Researcher: The starting design is an antibody Fv against a MerR family transcriptional regulator from an unclassified Bacteroidota.

Target: MDKMYYKISEVSQMLGETYATLRFWESEFADRLRIHKIKGTRYYKDEDIETIKNIQYLLRKAGCTIEGAKAKLANDTHRVAARRDVSERLRAVRDELLAIRREINTTSFTDDVIID

Starting design: VH: EVQLVESGAEVKKPGASVKVSCKASGYTFTKYPMHWVRQAPGQRLEWMGWILVEDGGAKYSQKFQDRVTITRDTSASTAYMELSSLRSEDTAIYYCARFDESESESDDGDYVAYLDYWGQGTLVTVSS VL: QSALTQPASVSGSPGQSITISCTGTSSDVGDTTVVSWFQQHPGKAPKLMLYDVSVRASGVSSRFSGSKSGNTASLTISGLQAEDEADYYCSSFTSSNKTVFGGGTKLTVL

Co-folded model of the target and the binder:
Amino acid sequence: MDKMYYKISEVSQMLGETYATLRFWESEFADRLRIHKIKGTRYYKDEDIETIKNIQYLLRKAGCTIEGAKAKLANDTHRVAARRDVSERLRAVRDELLAIRREINTTSFTDDVIID
Amino acid sequence: EVQLVESGAEVKKPGASVKVSCKASGYTFTKYPMHWVRQAPGQRLEWMGWILVEDGGAKYSQKFQDRVTITRDTSASTAYMELSSLRSEDTAIYYCARFDESESESDDGDYVAYLDYWGQGTLVTVSS
Amino acid sequence: QSALTQPASVSGSPGQSITISCTGTSSDVGDTTVVSWFQQHPGKAPKLMLYDVSVRASGVSSRFSGSKSGNTASLTISGLQAEDEADYYCSSFTSSNKTVFGGGTKLTVL
Repeated sequence: MDKMYYKISEVSQMLGETYATLRFWESEFADRLRIHKIKGTRYYKDEDIETIKNIQYLLRKAGCTIEGAKAKLANDTHRVAARRDVSERLRAVRDELLAIRREINTTSFTDDVIID
Repeated sequence: EVQLVESGAEVKKPGASVKVSCKASGYTFTKYPMHWVRQAPGQRLEWMGWILVEDGGAKYSQKFQDRVTITRDTSASTAYMELSSLRSEDTAIYYCARFDESESESDDGDYVAYLDYWGQGTLVTVSS
Repeated sequence: QSALTQPASVSGSPGQSITISCTGTSSDVGDTTVVSWFQQHPGKAPKLMLYDVSVRASGVSSRFSGSKSGNTASLTISGLQAEDEADYYCSSFTSSNKTVFGGGTKLTVL
């Protein structure tokens, strides 16, 4: 079921980040990311992907600078992961609510029905 | 159609700074890094650095890292290269170039990158 | 900075084939490091000809081909034409996120 390693293209698709971004983060966060390389090709483990998800959250969602993200990861990786997890759960709820709104719009022929 | 249009030629004195702009159009600016490459008259291409446009993070050639700053304005789709403490040997044409990436067509590669579109070049002349 | 080594000049007659070499270290050329080739006519910006060693950029003639063996990449131009007279540069994008250029090769069509 689970792969032992992922290629950069798979990580890029999974996280919605470009290859250039992933390579740049690897360079900037080298103390946290030690990507396995065979003949220059990168192989990512689940642990690497979790670390990259933390970096992504700090830079894209939490609004940190690169240096701010380095500091937060150095001080409390578990807190970063927990905040990321809460953020992901909130997005899942938002996406579900949007899907319900779409269903109401496509199946109702009468007045708007407010679901609150 | 992808286009990179650079700012006009500059004449500077030694010790001054220059900031060259590179306006991008025809593509999603934030999805492609931008490189800066210069070429002194009759000389080879010389890489200066690059910027990850979405994040604003940059990497520089060791030769230039004390004097070059590469930035961007995402709302204007424009990249900038600023070179300070100019010397006569900095007289050159300065190019911006877009960095593109794709999956490799070979078995052992899954990532390729290349400079696919270049600006027209900005001549910077440094003379006393 | 690591440099890629190219011959300073090459020449050939119309219709002939010529090859331009680009030699570097295993980290600059020999591993899975990406190699590109650029053509530059006088007064013009460089134009991408090949990337990923051998893949032709859009609109580039099939007369241009590329290969790599060990630490040497090669650009071959077959059926040489007058308009092929230009400077040619190889480059690589290294695993340290830096670009390295070769010194350039002046191609003269006799």

How does it sit?

Modeller: Heavy CDR-H2 covers the target's helical A20, T21 and F24, forming salt bridges to E28 and R60. CDR-H3 spans I8, Y19 and T41, while the light chain meets R23, K39 and G40. Numbering is sequential along each chain, and binder residues are marked heavy or light. All structures and binding outcomes here are computed, not measured.

Researcher: Heavy E54 forms a salt bridge with target R60 but lies near the like-charged E17. What does E54D do?

Modeller: Predicted affinity decreases, and no reliable pose emerges. The shorter acid may reach R60 less easily in this version of the loop, but that is a guess.

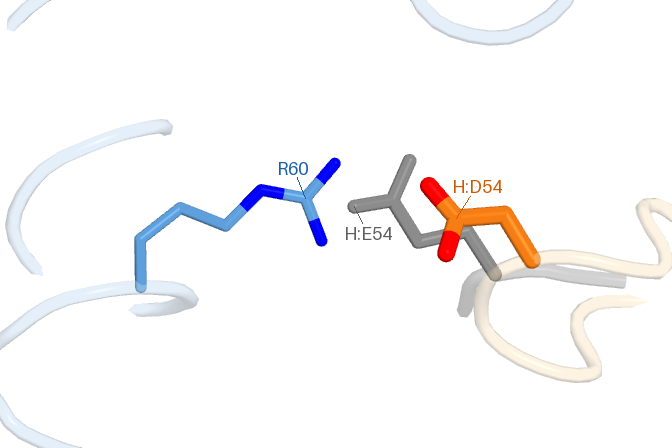
Heavy E54D beside target R60, with the old side chain gray, the new one orange and target residues blue. Dashes in these pictures mark polar contacts in a single prediction; the description keeps to bonds found in a majority of the models.

Researcher: Light F93 packs against target R23. What about F93L?

Modeller: It is predicted to be neutral, so the starting sequence remains the working design. Leucine only grazes R23, and light T32 loses G40. The aromatic ring seems to add little.

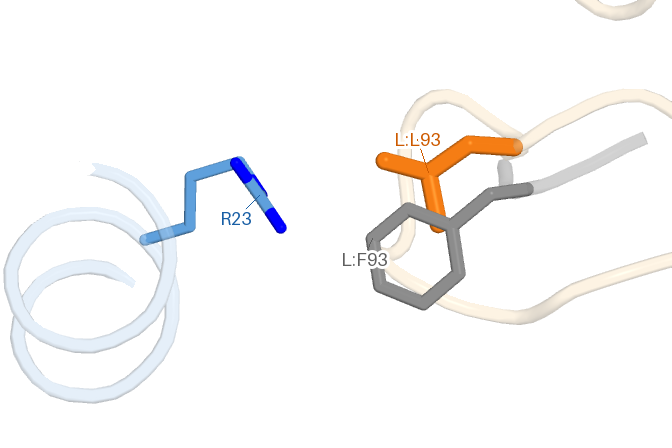
Light F93L with target R23.

Researcher: Heavy E101 packs on target T18 and Y19 and hydrogen-bonds to the backbone of Y19 and A20. Heavy Y111 lies against I8, Y19 and R23. How does E101Y/Y111F fare?

Modeller: This mutant is a poorer predicted binder, with no dependable placement. It removes both a carboxylate and a hydroxyl, and their effects cannot be separated here.

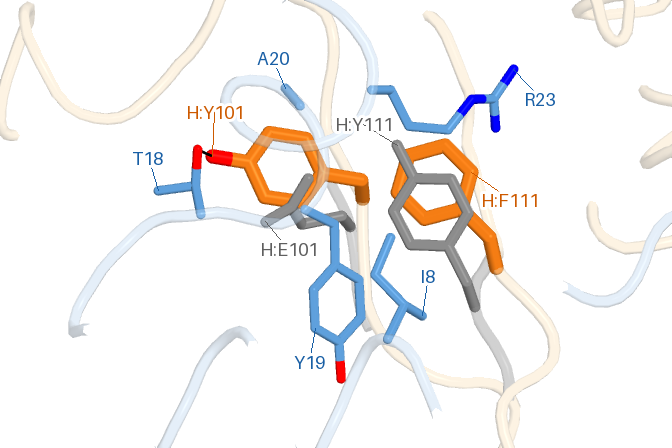
Heavy E101Y/Y111F with target I8, T18, Y19, A20 and R23.

Researcher: Heavy F99 rests on target A20, and light S95 skims R23 and R42. And heavy F99L/light S95L?

Modeller: Predicted affinity is about unchanged. Heavy L99 gives up A20 and brushes R23, while light L95 takes over G40 from light T32. The contacts appear to be traded without net gain.

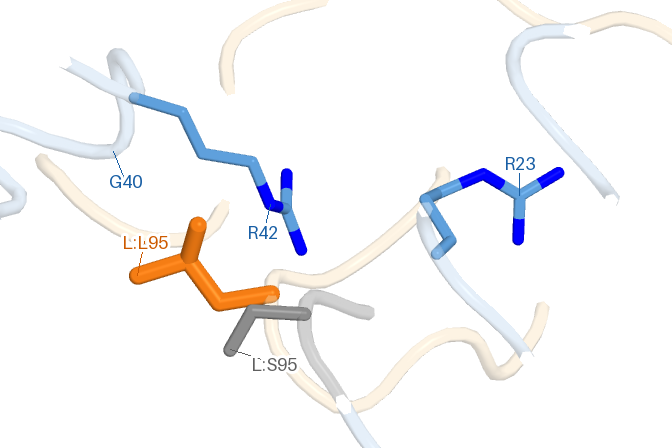
Light S95L with target R23, G40 and R42.

Researcher: What about heavy E101Y alone, replacing the acid that holds the target's Y19 and A20 backbone?

Modeller: It is predicted to be deleterious, again leaving the pose uncertain. Backbone NH groups near the start of a helix suit a carboxylate, and a bulky, neutral tyrosine probably cannot take its place.

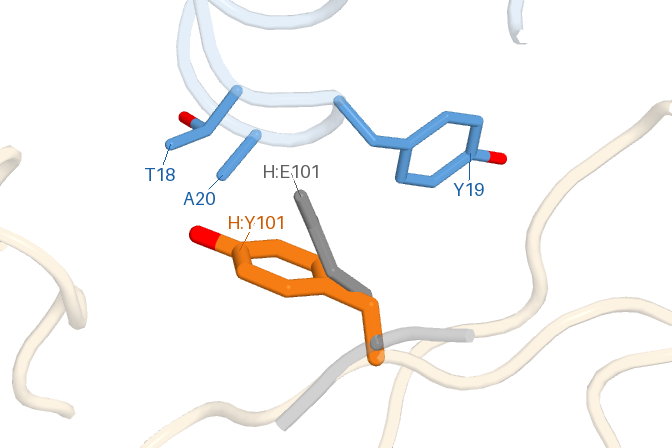
Heavy E101Y with target T18, Y19 and A20.

Researcher: Heavy D55 hydrogen-bonds to target W25 and pairs with R60, while heavy A58 scarcely reaches F24. What happens with D55L/A58S?

Modeller: Predicted affinity increases, and this becomes the working design. L55 packs on W25, and S58 stays marginal. Light D31 gains K39, although heavy D108 loses its hydrogen bond to T41. Heavy E54 no longer packs on R60 or sits near E17. Nonpolar packing against tryptophan plausibly outweighs the lost polar bonds, but neither substitution is isolated.

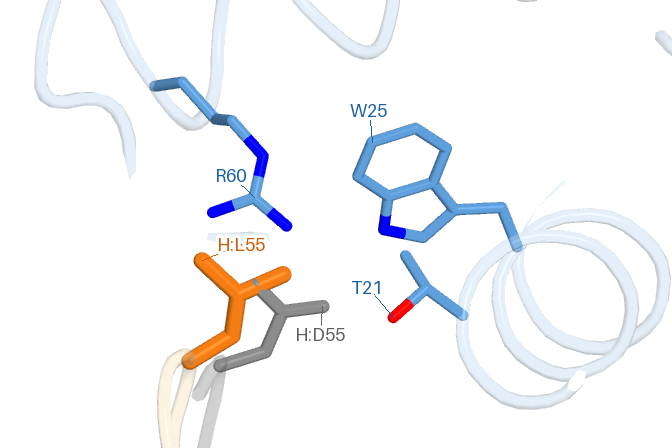
Heavy D55L with target T21, W25 and R60.

Researcher: Heavy S102 just touches target Y19, and heavy Y111 covers I8, Y19 and R23. What of S102N/Y111Q?

Modeller: The pair is expected to reduce affinity sharply, and no convincing complex forms. Polar glutamine may cover that largely nonpolar patch poorly, though N102 could also be responsible.

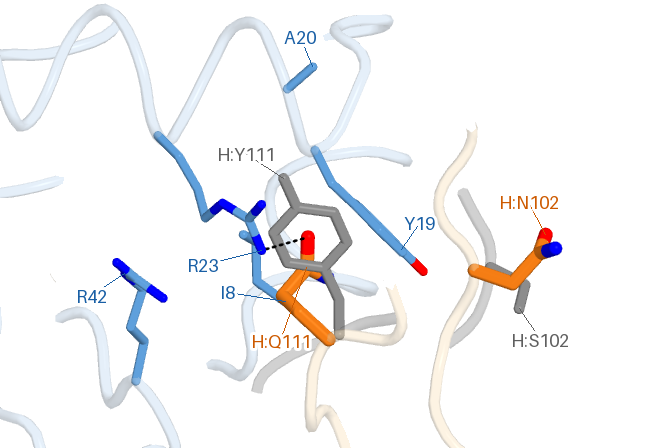
Heavy S102N/Y111Q with target I8, Y19, A20, R23 and R42.

Researcher: Heavy L55 packs on target W25, and light N97 hydrogen-bonds to R23's side chain and backbone. How about heavy L55R/light N97I?

Modeller: Predicted affinity decreases. R55 puts a positive charge near R60, and I97 packs on R23 and F24 without the hydrogen bonds. Repulsion, lost bonding or both could account for it.

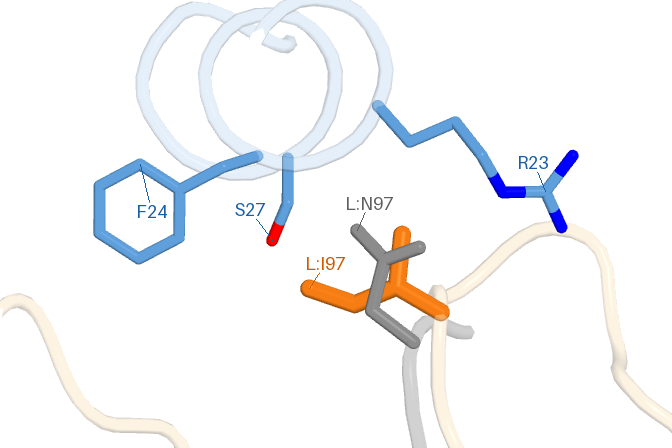
Light N97I with target R23, F24 and S27.

Researcher: Light D31 now rests against target K39, and heavy E101 still holds the Y19 and A20 backbone. What does heavy E101Y/light D31S give?

Modeller: A much poorer predicted binder, without a credible pose. That fits the earlier result for E101Y alone, and what D31S adds is unknown.

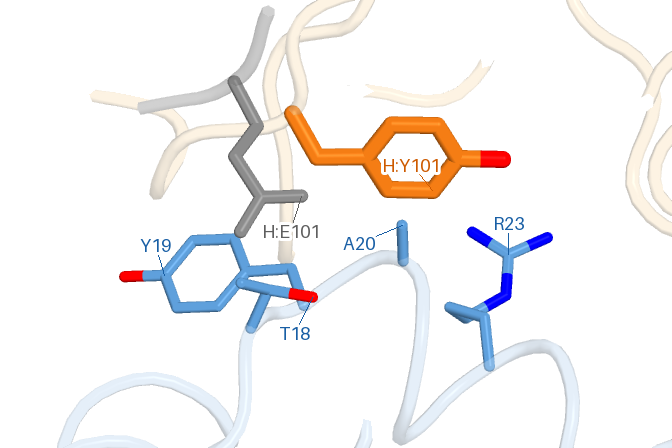
Heavy E101Y with target T18, Y19, A20 and R23.

Researcher: Light T32 packs on target G40. What about T32Y?

Modeller: The substitution is predicted to be neutral and is not kept. Tyrosine makes no consistent target contact, suggesting that the G40 contact matters little.

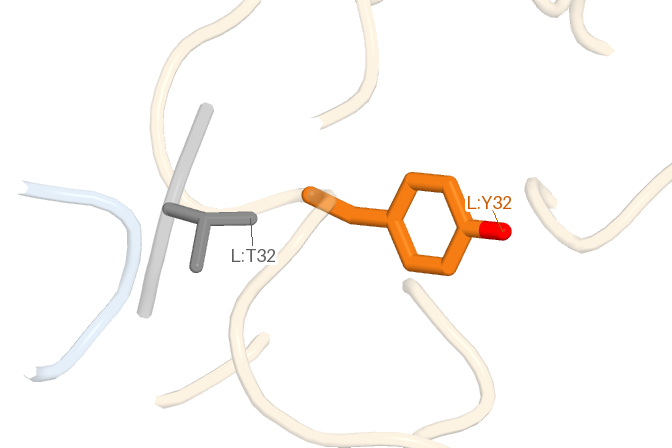
Light T32Y, with the old binder laid onto the new pose and no target residue close enough to draw.

Researcher: Heavy S58 grazes target F24, and heavy E101 bonds to the backbone of Y19 and A20. How does S58T/E101D compare?

Modeller: It is expected to reduce affinity. T58 remains peripheral. D101 packs on Y19 and A20 and keeps the A20 hydrogen bond, but loses the Y19 bond and T18 packing. Glutamate's length probably matters as well as its charge, though S58T may contribute.

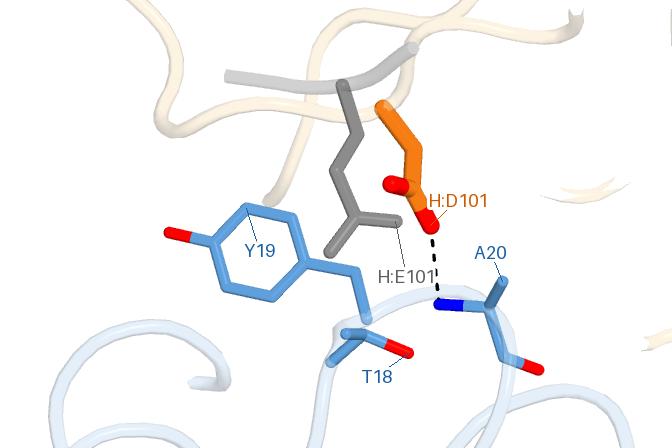
Heavy E101D with target T18, Y19 and A20.

Researcher: Heavy F99 sits on target A20, and heavy G109 hardly meets T41. And F99E/G109Y?

Modeller: This pair is predicted to be beneficial and joins the working design. E99 forms a salt bridge with R23, while Y109 still only skims T41. Heavy D110 gains packing on I8 and T41, and light T94 loses its hydrogen bond to R23. The new charge pair is a likely reason, but replacing a flexible glycine could also settle the loop.

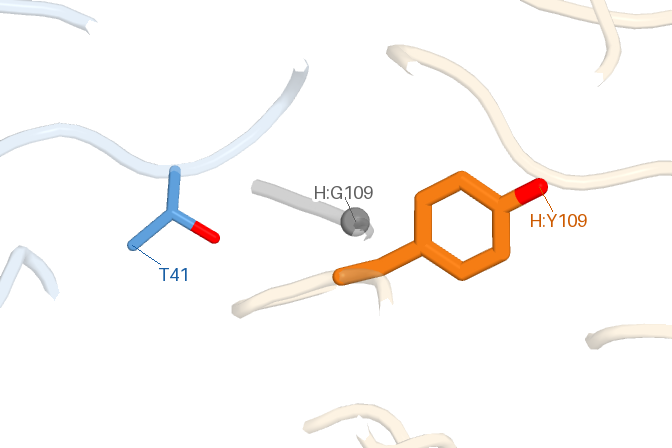
Heavy G109Y with target T41.

Researcher: Heavy L55 lies on target W25. Heavy D110 packs on I8 and T41 and hydrogen-bonds to the R42 backbone. What does L55G/D110Y do?

Modeller: The mutant is a poorer predicted binder. G55 has no lasting contact, and Y110 only brushes I8 and T41. Heavy Y109 picks up T41 and Y43, but light N97 loses a hydrogen bond to R23. Giving up W25 packing and the R42 bond probably costs more than is gained.

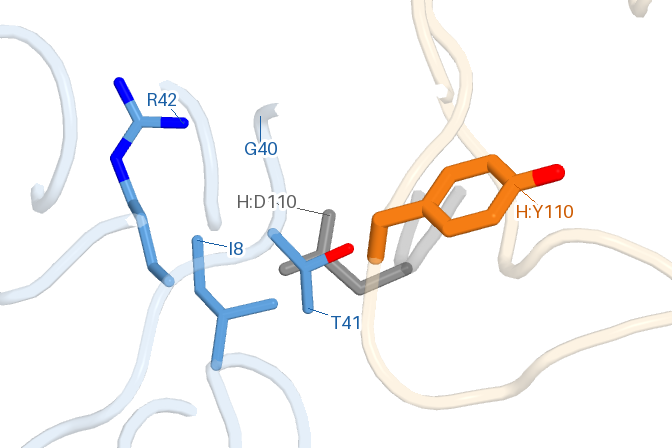
Heavy D110Y with target I8, G40, T41 and R42.

Researcher: Heavy E103 now barely reaches target S9 and Y19, while heavy Y111 packs on I8, Y19 and R23. What about E103H/Y111M?

Modeller: Predicted affinity holds roughly level, so the working design stays. H103 is equally marginal, and M111 packs on the same residues as tyrosine. Nonpolar bulk may suffice there, which would also fit the loss with the glutamine-containing mutant.

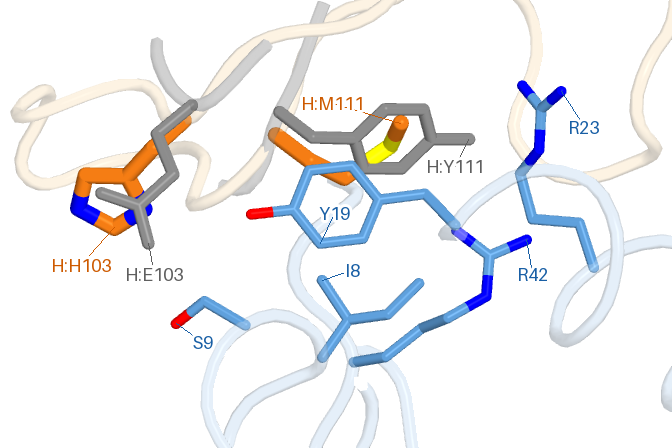
Heavy E103H/Y111M with target I8, S9, Y19, R23 and R42.

Researcher: Heavy E54 and E99 form salt bridges with target R60 and R23, respectively. How does E54Y/E99D fare?

Modeller: Predicted affinity decreases steeply, and the binder cannot be placed with confidence. One acid is removed and the other shortened, so both salt bridges may suffer, in unknown proportions.

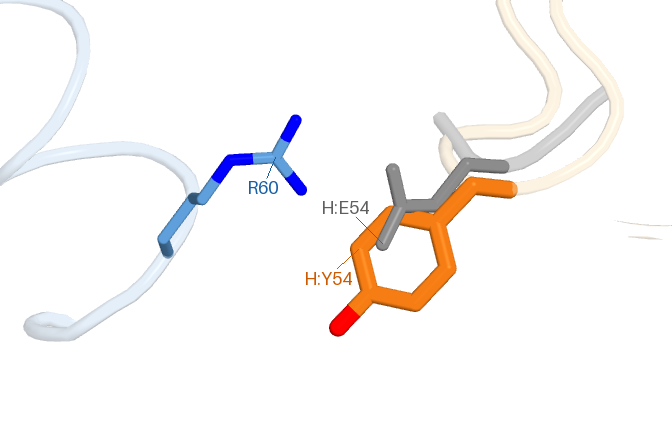
Heavy E54Y with target R60.

Researcher: Heavy G57 makes only glancing contact with target F24. What about G57M?

Modeller: It is expected to enhance affinity and is carried forward. Methionine packs on F24, L59 and I66, apparently filling a hydrophobic patch that glycine cannot reach. Heavy W50 also gains R23 and heavy L55 gains R60, although heavy K59 loses its hydrogen bond to S27.

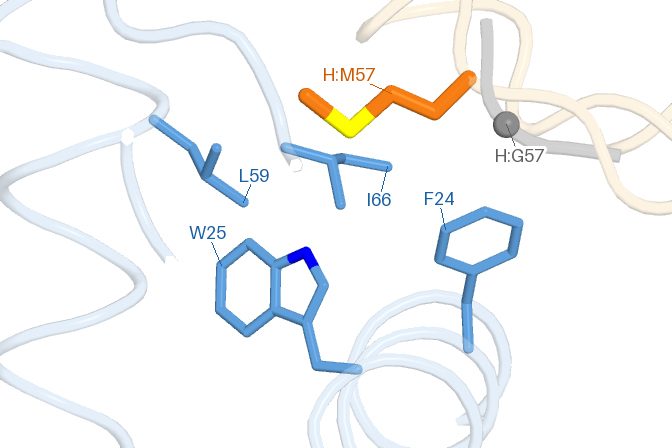
Heavy G57M with target F24, W25, L59 and I66.

Researcher: Heavy E54 still pairs with target R60. What does E54D do in this working design?

Modeller: Here it makes a better predicted binder and is kept. D54 retains the salt bridge, so the contacts alone do not explain the gain. The same substitution is predicted to be deleterious in the starting design, and neighbouring L55 and M57 may now position the loop to suit a shorter acid.

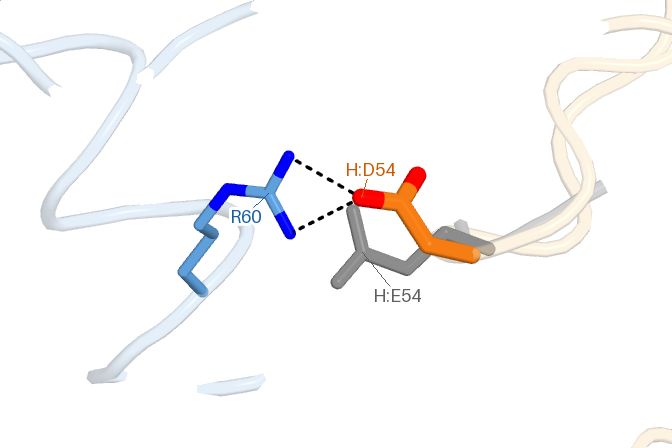
Heavy E54D with target R60.

Researcher: Which design is best overall?

Modeller: The one carrying heavy E54D/D55L/G57M/A58S/F99E/G109Y and the original light chain. It is a far better predicted binder than the start, with a confidently modelled interface.

Final design: VH: EVQLVESGAEVKKPGASVKVSCKASGYTFTKYPMHWVRQAPGQRLEWMGWILVDLGMSKYSQKFQDRVTITRDTSASTAYMELSSLRSEDTAIYYCAREDESESESDDYDYVAYLDYWGQGTLVTVSS VL: QSALTQPASVSGSPGQSITISCTGTSSDVGDTTVVSWFQQHPGKAPKLMLYDVSVRASGVSSRFSGSKSGNTASLTISGLQAEDEADYYCSSFTSSNKTVFGGGTKLTVL

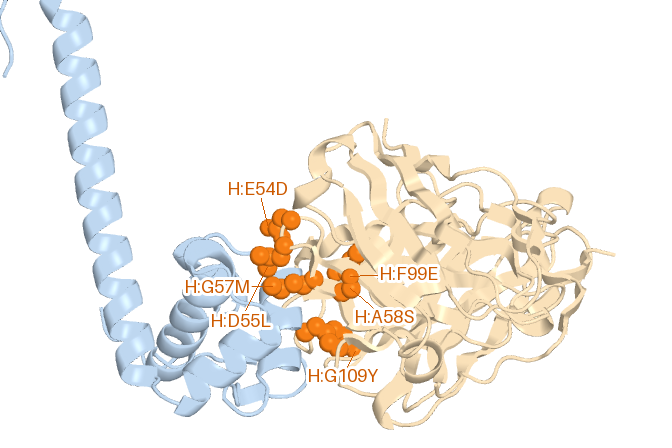
The final complex, with the target pale blue, the binder pale orange and side chains that differ from the start as orange spheres.

Researcher: So what does this target want from a binder?

Modeller: The predictions favor a nonpolar patch with well-placed charges around it. Heavy W50 and L52 cover target A20 and F24, leucine at heavy 55 packs on W25, and methionine at heavy 57 reaches F24, L59 and I66. Heavy 111 appears to need nonpolar bulk against I8 and Y19, with tyrosine or methionine serving.

Among polar contacts, the clearest preference is glutamate at heavy 101 for the Y19 and A20 backbone. The favored design also pairs heavy E99 with R23, D54 with R60, K59 with E28, D108 with K39 and D110 with R42, while light N97 hydrogen-bonds to R23. The best acid length at heavy 54 depends on the surrounding sequence. Light 32 and 93 tolerate the substitutions tried.

The predictions argue against tyrosine at heavy 101. Less certainly, because the evidence comes from paired substitutions, they disfavor shortening heavy E99 or E101, removing the acids at heavy 54 or 110, arginine or glycine at heavy 55, glutamine at heavy 111, and losing light N97's hydrogen bonds.